Designing a nanobody against a Vulgatibacter PilZ domain protein

The binder covers a largely nonpolar surface of this PilZ domain-containing protein, where a helical stretch near the C terminus lies beside loops with exposed backbone. In this account, structures and effects on binding are calculated, and none has been observed in an experiment.

Target sequence: MEAGFPVSLRAEGHTLVRIARNLSMTGLLVDGVEAAPGARFVAELRLPDEQRTLSITCEVLGTVRHDGTRALHFLDLDWDDMFALARFLAPRLG

Starting nanobody: EVQLVESGGGLVQAGGSLRLSCAASGSISRIVAMGWYRQAPGKQRVVVASIEIDGGTYYSNSVKGRFTISRDNAKNTVYLQMNSLKPEDTAVYYCWLFDSGGNAYWGQGTQVTVSS

Predicted structure:
Amino acid sequence: MEAGFPVSLRAEGHTLVRIARNLSMTGLLVDGVEAAPGARFVAELRLPDEQRTLSITCEVLGTVRHDGTRALHFLDLDWDDMFALARFLAPRLG
Amino acid sequence: EVQLVESGGGLVQAGGSLRLSCAASGSISRIVAMGWYRQAPGKQRVVVASIEIDGGTYYSNSVKGRFTISRDNAKNTVYLQMNSLKPEDTAVYYCWLFDSGGNAYWGQGTQVTVSS
Repeated sequence: MEAGFPVSLRAEGHTLVRIARNLSMTGLLVDGVEAAPGARFVAELRLPDEQRTLSITCEVLGTVRHDGTRALHFLDLDWDDMFALARFLAPRLG
Repeated sequence: EVQLVESGGGLVQAGGSLRLSCAASGSISRIVAMGWYRQAPGKQRVVVASIEIDGGTYYSNSVKGRFTISRDNAKNTVYLQMNSLKPEDTAVYYCWLFDSGGNAYWGQGTQVTVSS
């Protein structure tokens, strides 16, 4: 699902704010993340229809894509976060 | 409505394998995703694996490389192949389904017990 909302990425005392360009139940694409593959961030997502902020550990995949985005893959989803993602994504995918 | 029927759970020794199946039936709207979560006594509900309608998959870090989720779209059935089972995989496993209308369904759960 294509997206255009801010996400906070937190790692080792640093917080970056980036635009999520795509969101799925498995991860997201964000602008301008320079890190080695396998680097981990905690992504803080405030979904429009959800009142709480989701905090999801992510792992950087691959290299920077040709459009300047970077893929982050979700790790260790709990059910409540997965349910919130699915509730947000399901109407927008169908 | 939608019914989810799970099968394949049981008792297995560590290092063994099980295959869980979950068939969806009833008045099924467009399926967006199906998957599994598990819960052990006193623990949080953890998403084990999911598969989206486009084929995208998710695995929790604790099962990645050992479990494989797959789907048979013609049968509205999702499978979880569980290999190299460990005692910490012991839990009740629940199949779940999300449809395009934002509805969520889950089954009654099937017990998986891994003995050392």

The target's helical face runs from W79 to L93, with loop residues M25, T26, D76 and L77 alongside. The nanobody meets it with its three CDR loops and part of its framework. Numbering is sequential along each chain and follows no antibody scheme. Every swap is in the binder, and each round is compared with the best sequence so far, the working design.

1. What does A33I do in CDR1? It is predicted to stabilize the complex greatly, and is carried into the working design. Alanine touches only the target's M25, whereas isoleucine also reaches A86, A90 and L93. The larger side chain probably fills a nonpolar space between loop and helix, outweighing the loss of framework backbone hydrogen bonds to the target's L77 and W79.

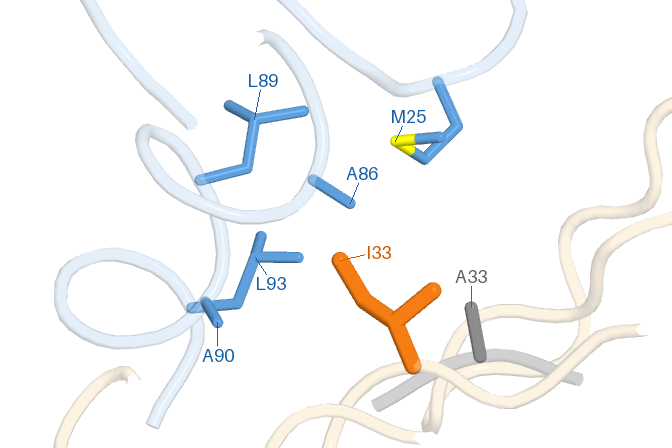
A33I beside target M25, A86, A90 and L93, with the old side chain gray, the new one orange and target residues blue. These views use one predicted model apiece and draw its polar contacts as dashes; some don't hold up in repeat predictions, and the text doesn't count them.

2. How does I33T/F98L, in CDR1 and CDR3, compare? The calculation strongly disfavors it, and it is dropped. No reliable bound arrangement emerges. Before, I33 filled the space by the target's M25 while F98 lay against its F83, A86, R87 and A90. Both swaps remove nonpolar surface, but their effects cannot be separated.

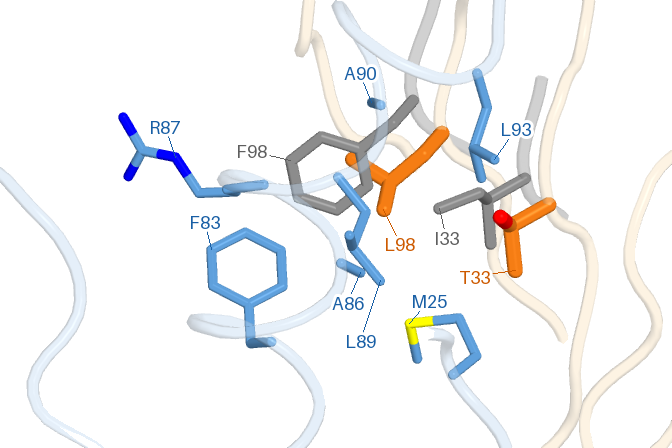
I33T/F98L with target M25, F83, A86, R87 and A90.

3. What if one ring loses a hydroxyl and another gains one, in Y58F/F98Y? A large destabilization is predicted, so both are discarded. In CDR2, F58 still packs against the target but cannot make tyrosine's hydrogen bonds to the D76 and L77 backbone. Y98 keeps its old neighbors, perhaps at the cost of burying a polar group. Either could be responsible.

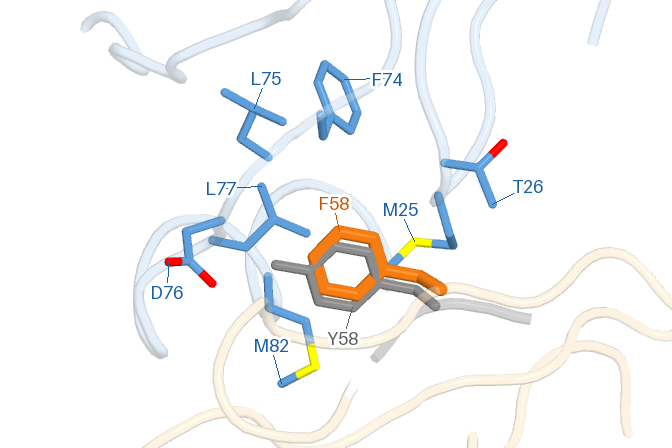
Y58F with target T26, F74, D76 and L77.

4. Does D99S in CDR3 matter? The prediction is essentially unchanged, and D99 stays. Both side chains only graze the target's A90, so the negative charge seems to contribute little.

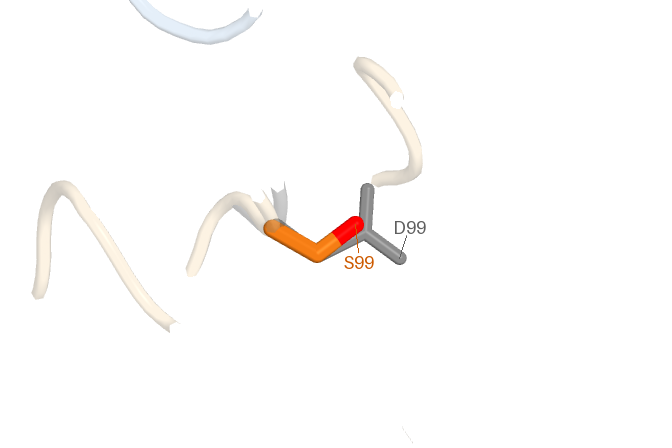
D99S, with no target residue near enough to draw.

5. What comes of E52L in CDR2? It is predicted to destabilize the complex and is set aside. Glutamate both packs against the target's M25 and hydrogen-bonds to its backbone. Leucine keeps only the packing, suggesting that the polar tip matters even beside a greasy residue.

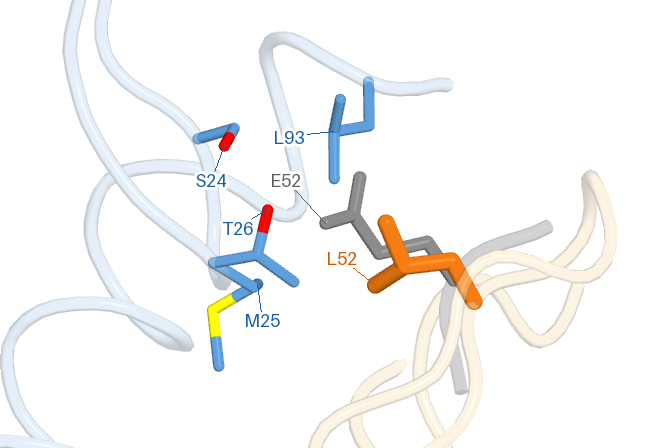
E52L with target S24, M25 and T26.

6. And S100N, in CDR3? The calculation has no real preference, so serine remains. Asparagine, like serine, merely brushes the target's A90, P91 and G94 at the edge of the interface.

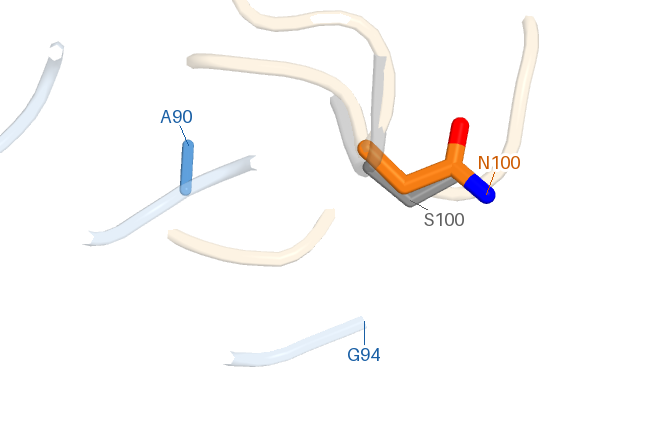
S100N with target A90 and G94.

7. What happens with F98Q? This swap is heavily disfavored and is not kept. Phenylalanine spreads a flat ring over the target helix from F83 to A90; with flexible, polar glutamine, no convincing complex is found. Because the swap comes alone, it points to F98 as an anchor.

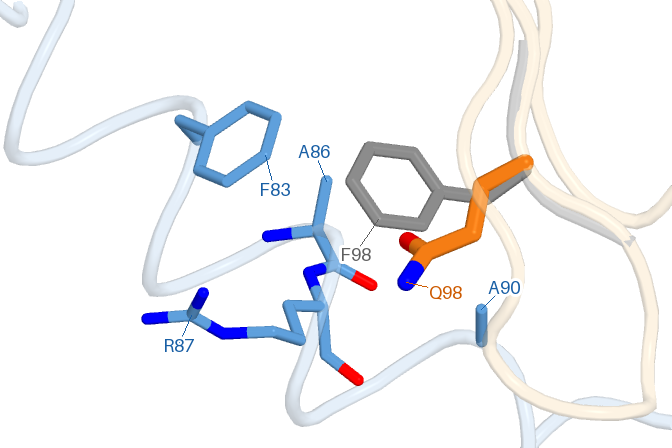
F98Q, overlaid on the earlier design's pose, with target F83, A86, R87 and A90.

8. How does G102Y fare in CDR3? The modelled complex is less stable, and glycine stays. Glycine hardly reaches the target's A90 and P91, while tyrosine packs against P91. That added contact does not explain the result, although the binder's N61 does lose a hydrogen bond to the target's D76.

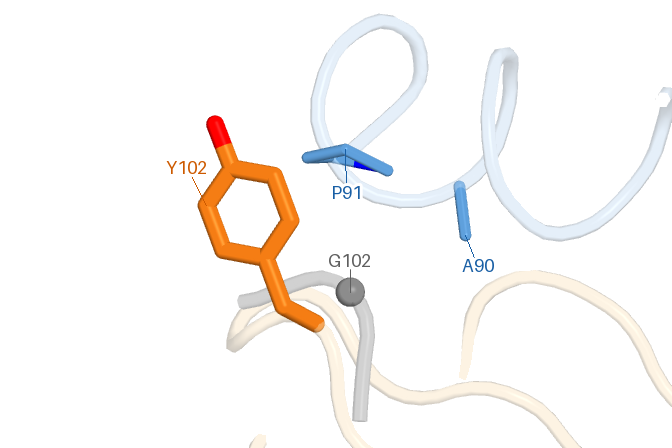
G102Y with target A90 and P91.

9. Where does I33A/I53L lead? It leads to a sharp predicted destabilization, and neither swap is retained. Alanine gives up the target's A86, A90 and L93, keeping only M25, while CDR2 position 53 makes no lasting contact with either side chain. The framework's R45 gains a salt bridge to the target's D80, evidently without compensating. Reversing round 1 is the likely cause, though I53L is not tested alone.

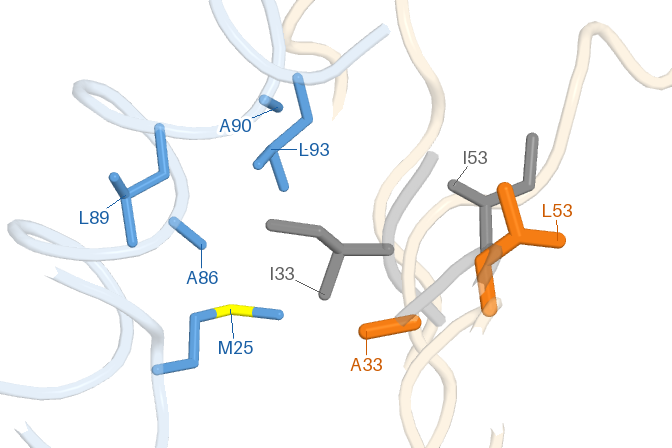
I33A/I53L with target M25, A86, A90 and L93.

10. What about G102V? The calculation disfavors it, leaving the working design as it is. Valine adds packing on the target's R87 and P91, but the binder's I33 loses touch with A90. Since tyrosine is also disfavored here, the loop may need glycine's flexibility or small size.

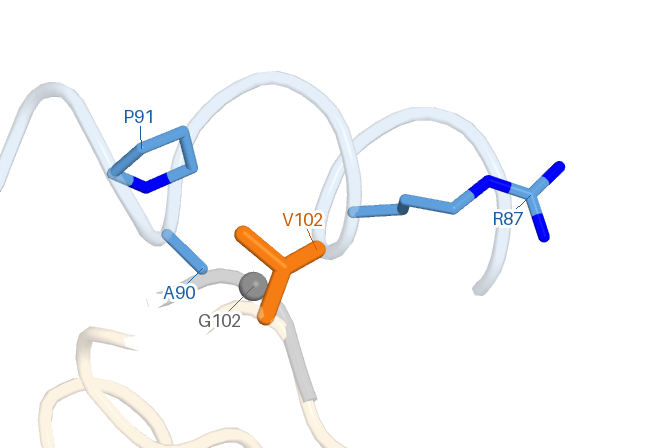
G102V with target R87, A90 and P91.

11. What is the effect of S50R/F98V, in CDR2 and CDR3? The pair is predicted to destabilize the complex severely and is dropped. Where serine barely meets the target, arginine packs on M25 and bonds to its backbone, but the binder's E52 loses its own bond there. Valine keeps the target's A86 and A90 while losing F83 and R87. Either change could account for the decline.

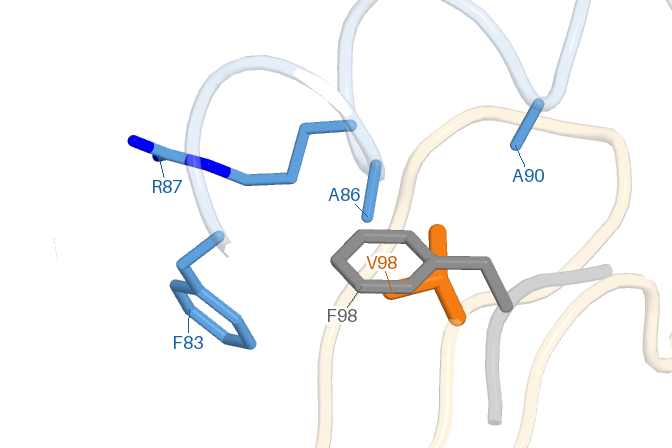
F98V with target F83, A86, R87 and A90.

12. How is E52K received? It is strongly disfavored, and glutamate stays. The variant finds no dependable binding position. Lysine reverses the charge and, like leucine, cannot accept a hydrogen bond from the target's M25 backbone, which plausibly contributes to both results.

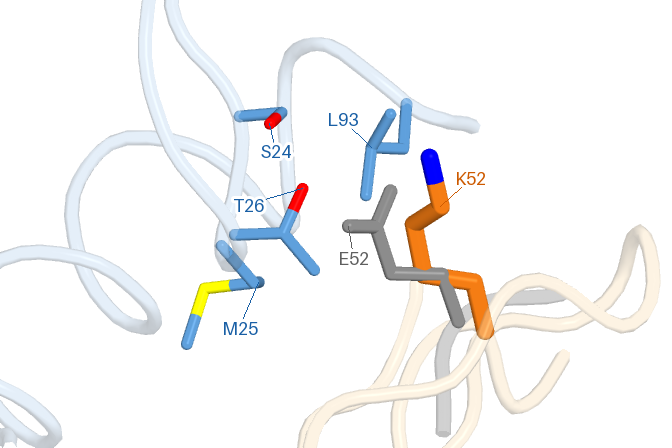
E52K with target S24, M25 and T26.

13. What follows from V32W/G102Y, in CDR1 and CDR3? Predicted stability falls steeply, and both are discarded. V32 had rested on the target's A90 and L93, with G102 near P91; now the model cannot place the binder with confidence. G102Y alone costs less, so tryptophan probably adds to the damage, perhaps by crowding the helix end.

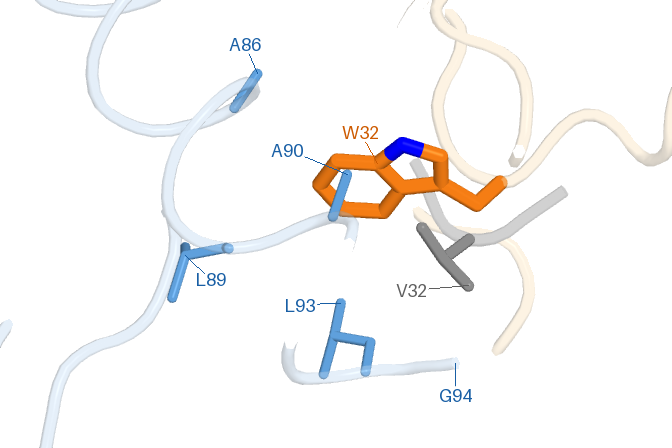
V32W with target A86, A90, L93 and G94.

14. Does S100D change anything? The calculation rates it about the same, and it is not adopted. Aspartate skims the target's A90, P91 and G94 just as serine does, so this edge appears to tolerate a negative charge.

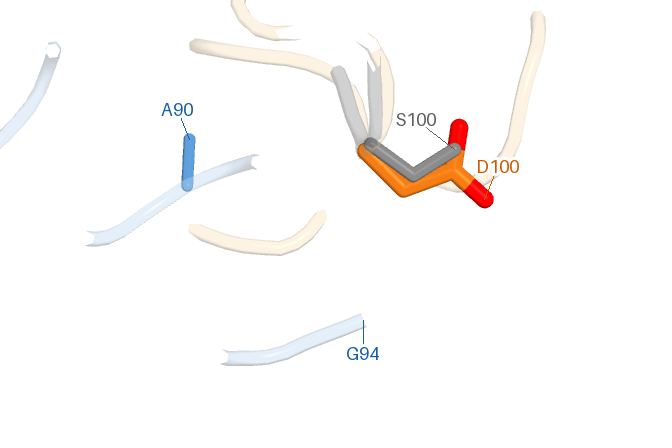
S100D with target A90 and G94.

15. How do the swaps Y58W/G102V do together? They are predicted to destabilize the complex and are left behind. Tryptophan trades tyrosine's hydrogen bonds to the target's D76 and L77 for one to the F74 backbone, and packs on T26 and L77. V102 again meets R87 and P91. G102V is disfavored alone, so this result says little against tryptophan.

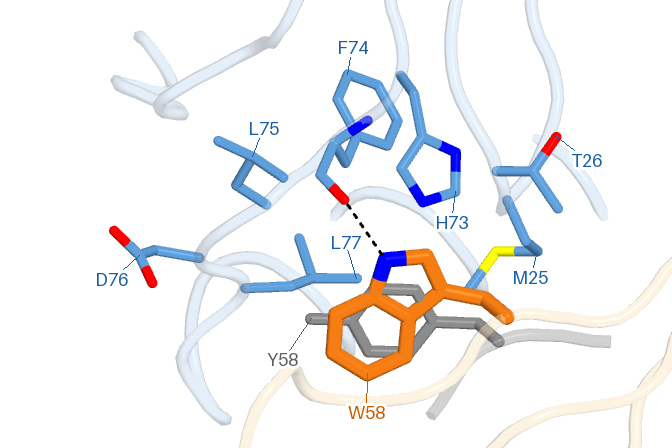
Y58W with target T26, F74, D76 and L77.

16. What does N103R bring to CDR3? It makes no appreciable difference to the prediction, and asparagine remains. Neither residue holds a steady contact with the target, so the new charge has no apparent partner.

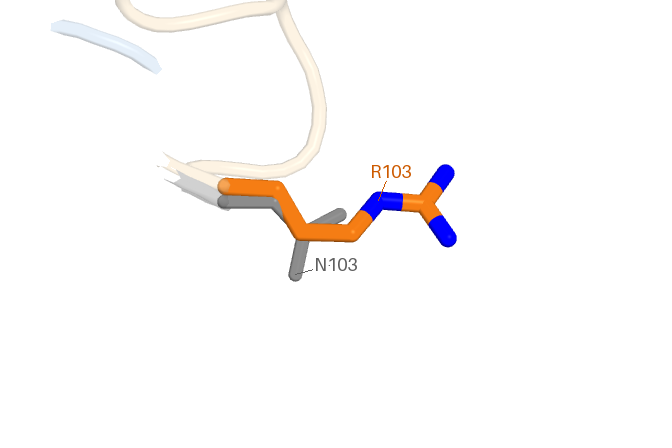
N103R, with no target residue close enough to show.

17. And S100V? The calculation is indifferent, so the working design stands. Valine packs on the target's G94, which serine only brushes, but this small peripheral contact seems to count for little.

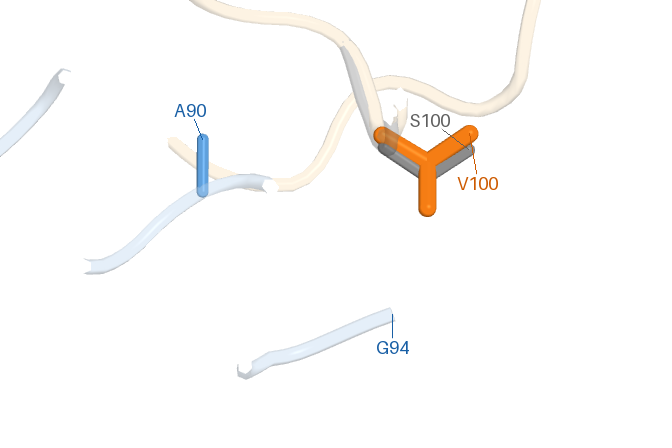
S100V with target A90 and G94.

18. What results from S50T/Y58W, both in CDR2? The pair is favored by the calculation and joins the working design. Threonine, like serine, barely reaches the target's M25 and M82. Tryptophan again exchanges tyrosine's hydrogen bonds for one to the F74 backbone, and lies over T26, D76 and L77. Its broad ring may suit these loops, but neither swap is tested alone, so the credit belongs to the pair.

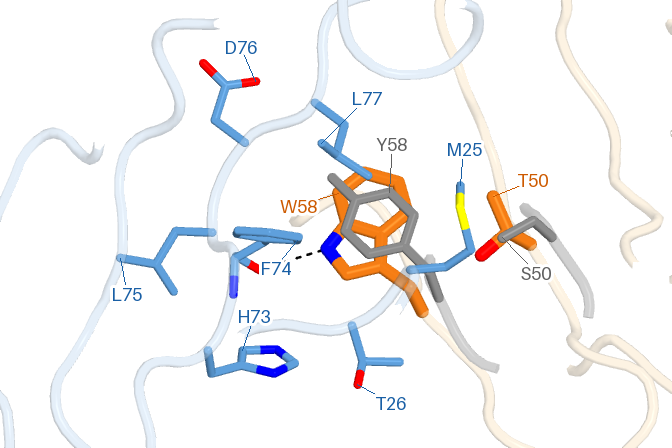
S50T/Y58W with target M25, T26, F74, D76 and L77.

The best design overall carries A33I/S50T/Y58W. It is predicted to form a much more stable complex than the starting nanobody, with moderate confidence in the modelled interface.

Final nanobody: EVQLVESGGGLVQAGGSLRLSCAASGSISRIVIMGWYRQAPGKQRVVVATIEIDGGTWYSNSVKGRFTISRDNAKNTVYLQMNSLKPEDTAVYYCWLFDSGGNAYWGQGTQVTVSS

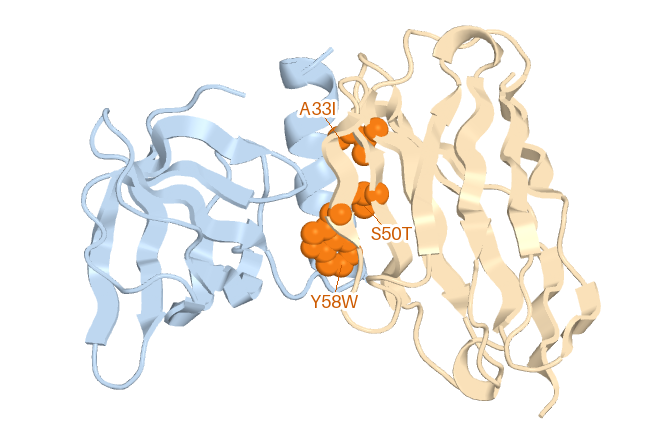
The whole final complex, with the target pale blue, the binder pale orange and the side chains changed from the start as orange spheres.

For this target, the predictions favor nonpolar packing along the helix, flanked by hydrogen bonds to backbone. The binder does best with isoleucine at 33, bridging the target's M25 to A86 and A90, and phenylalanine at 98, covering F83, A86 and R87. Position 52 favors glutamate, which can accept a bond from the M25 backbone. Position 58 suits an aromatic hydrogen-bond donor, with tryptophan alongside T50 the best combination tried. The binder's Y37, R45, V47 and W96 cover the target's W79 and M82, though their importance is untested.

The predictions argue against smaller or more polar residues at 33 and 98, leucine or lysine at 52, replacing glycine at 102 and, less certainly, a bulky residue at 32. Positions 99, 100 and 103 tolerate the swaps tried but offer no predicted gain.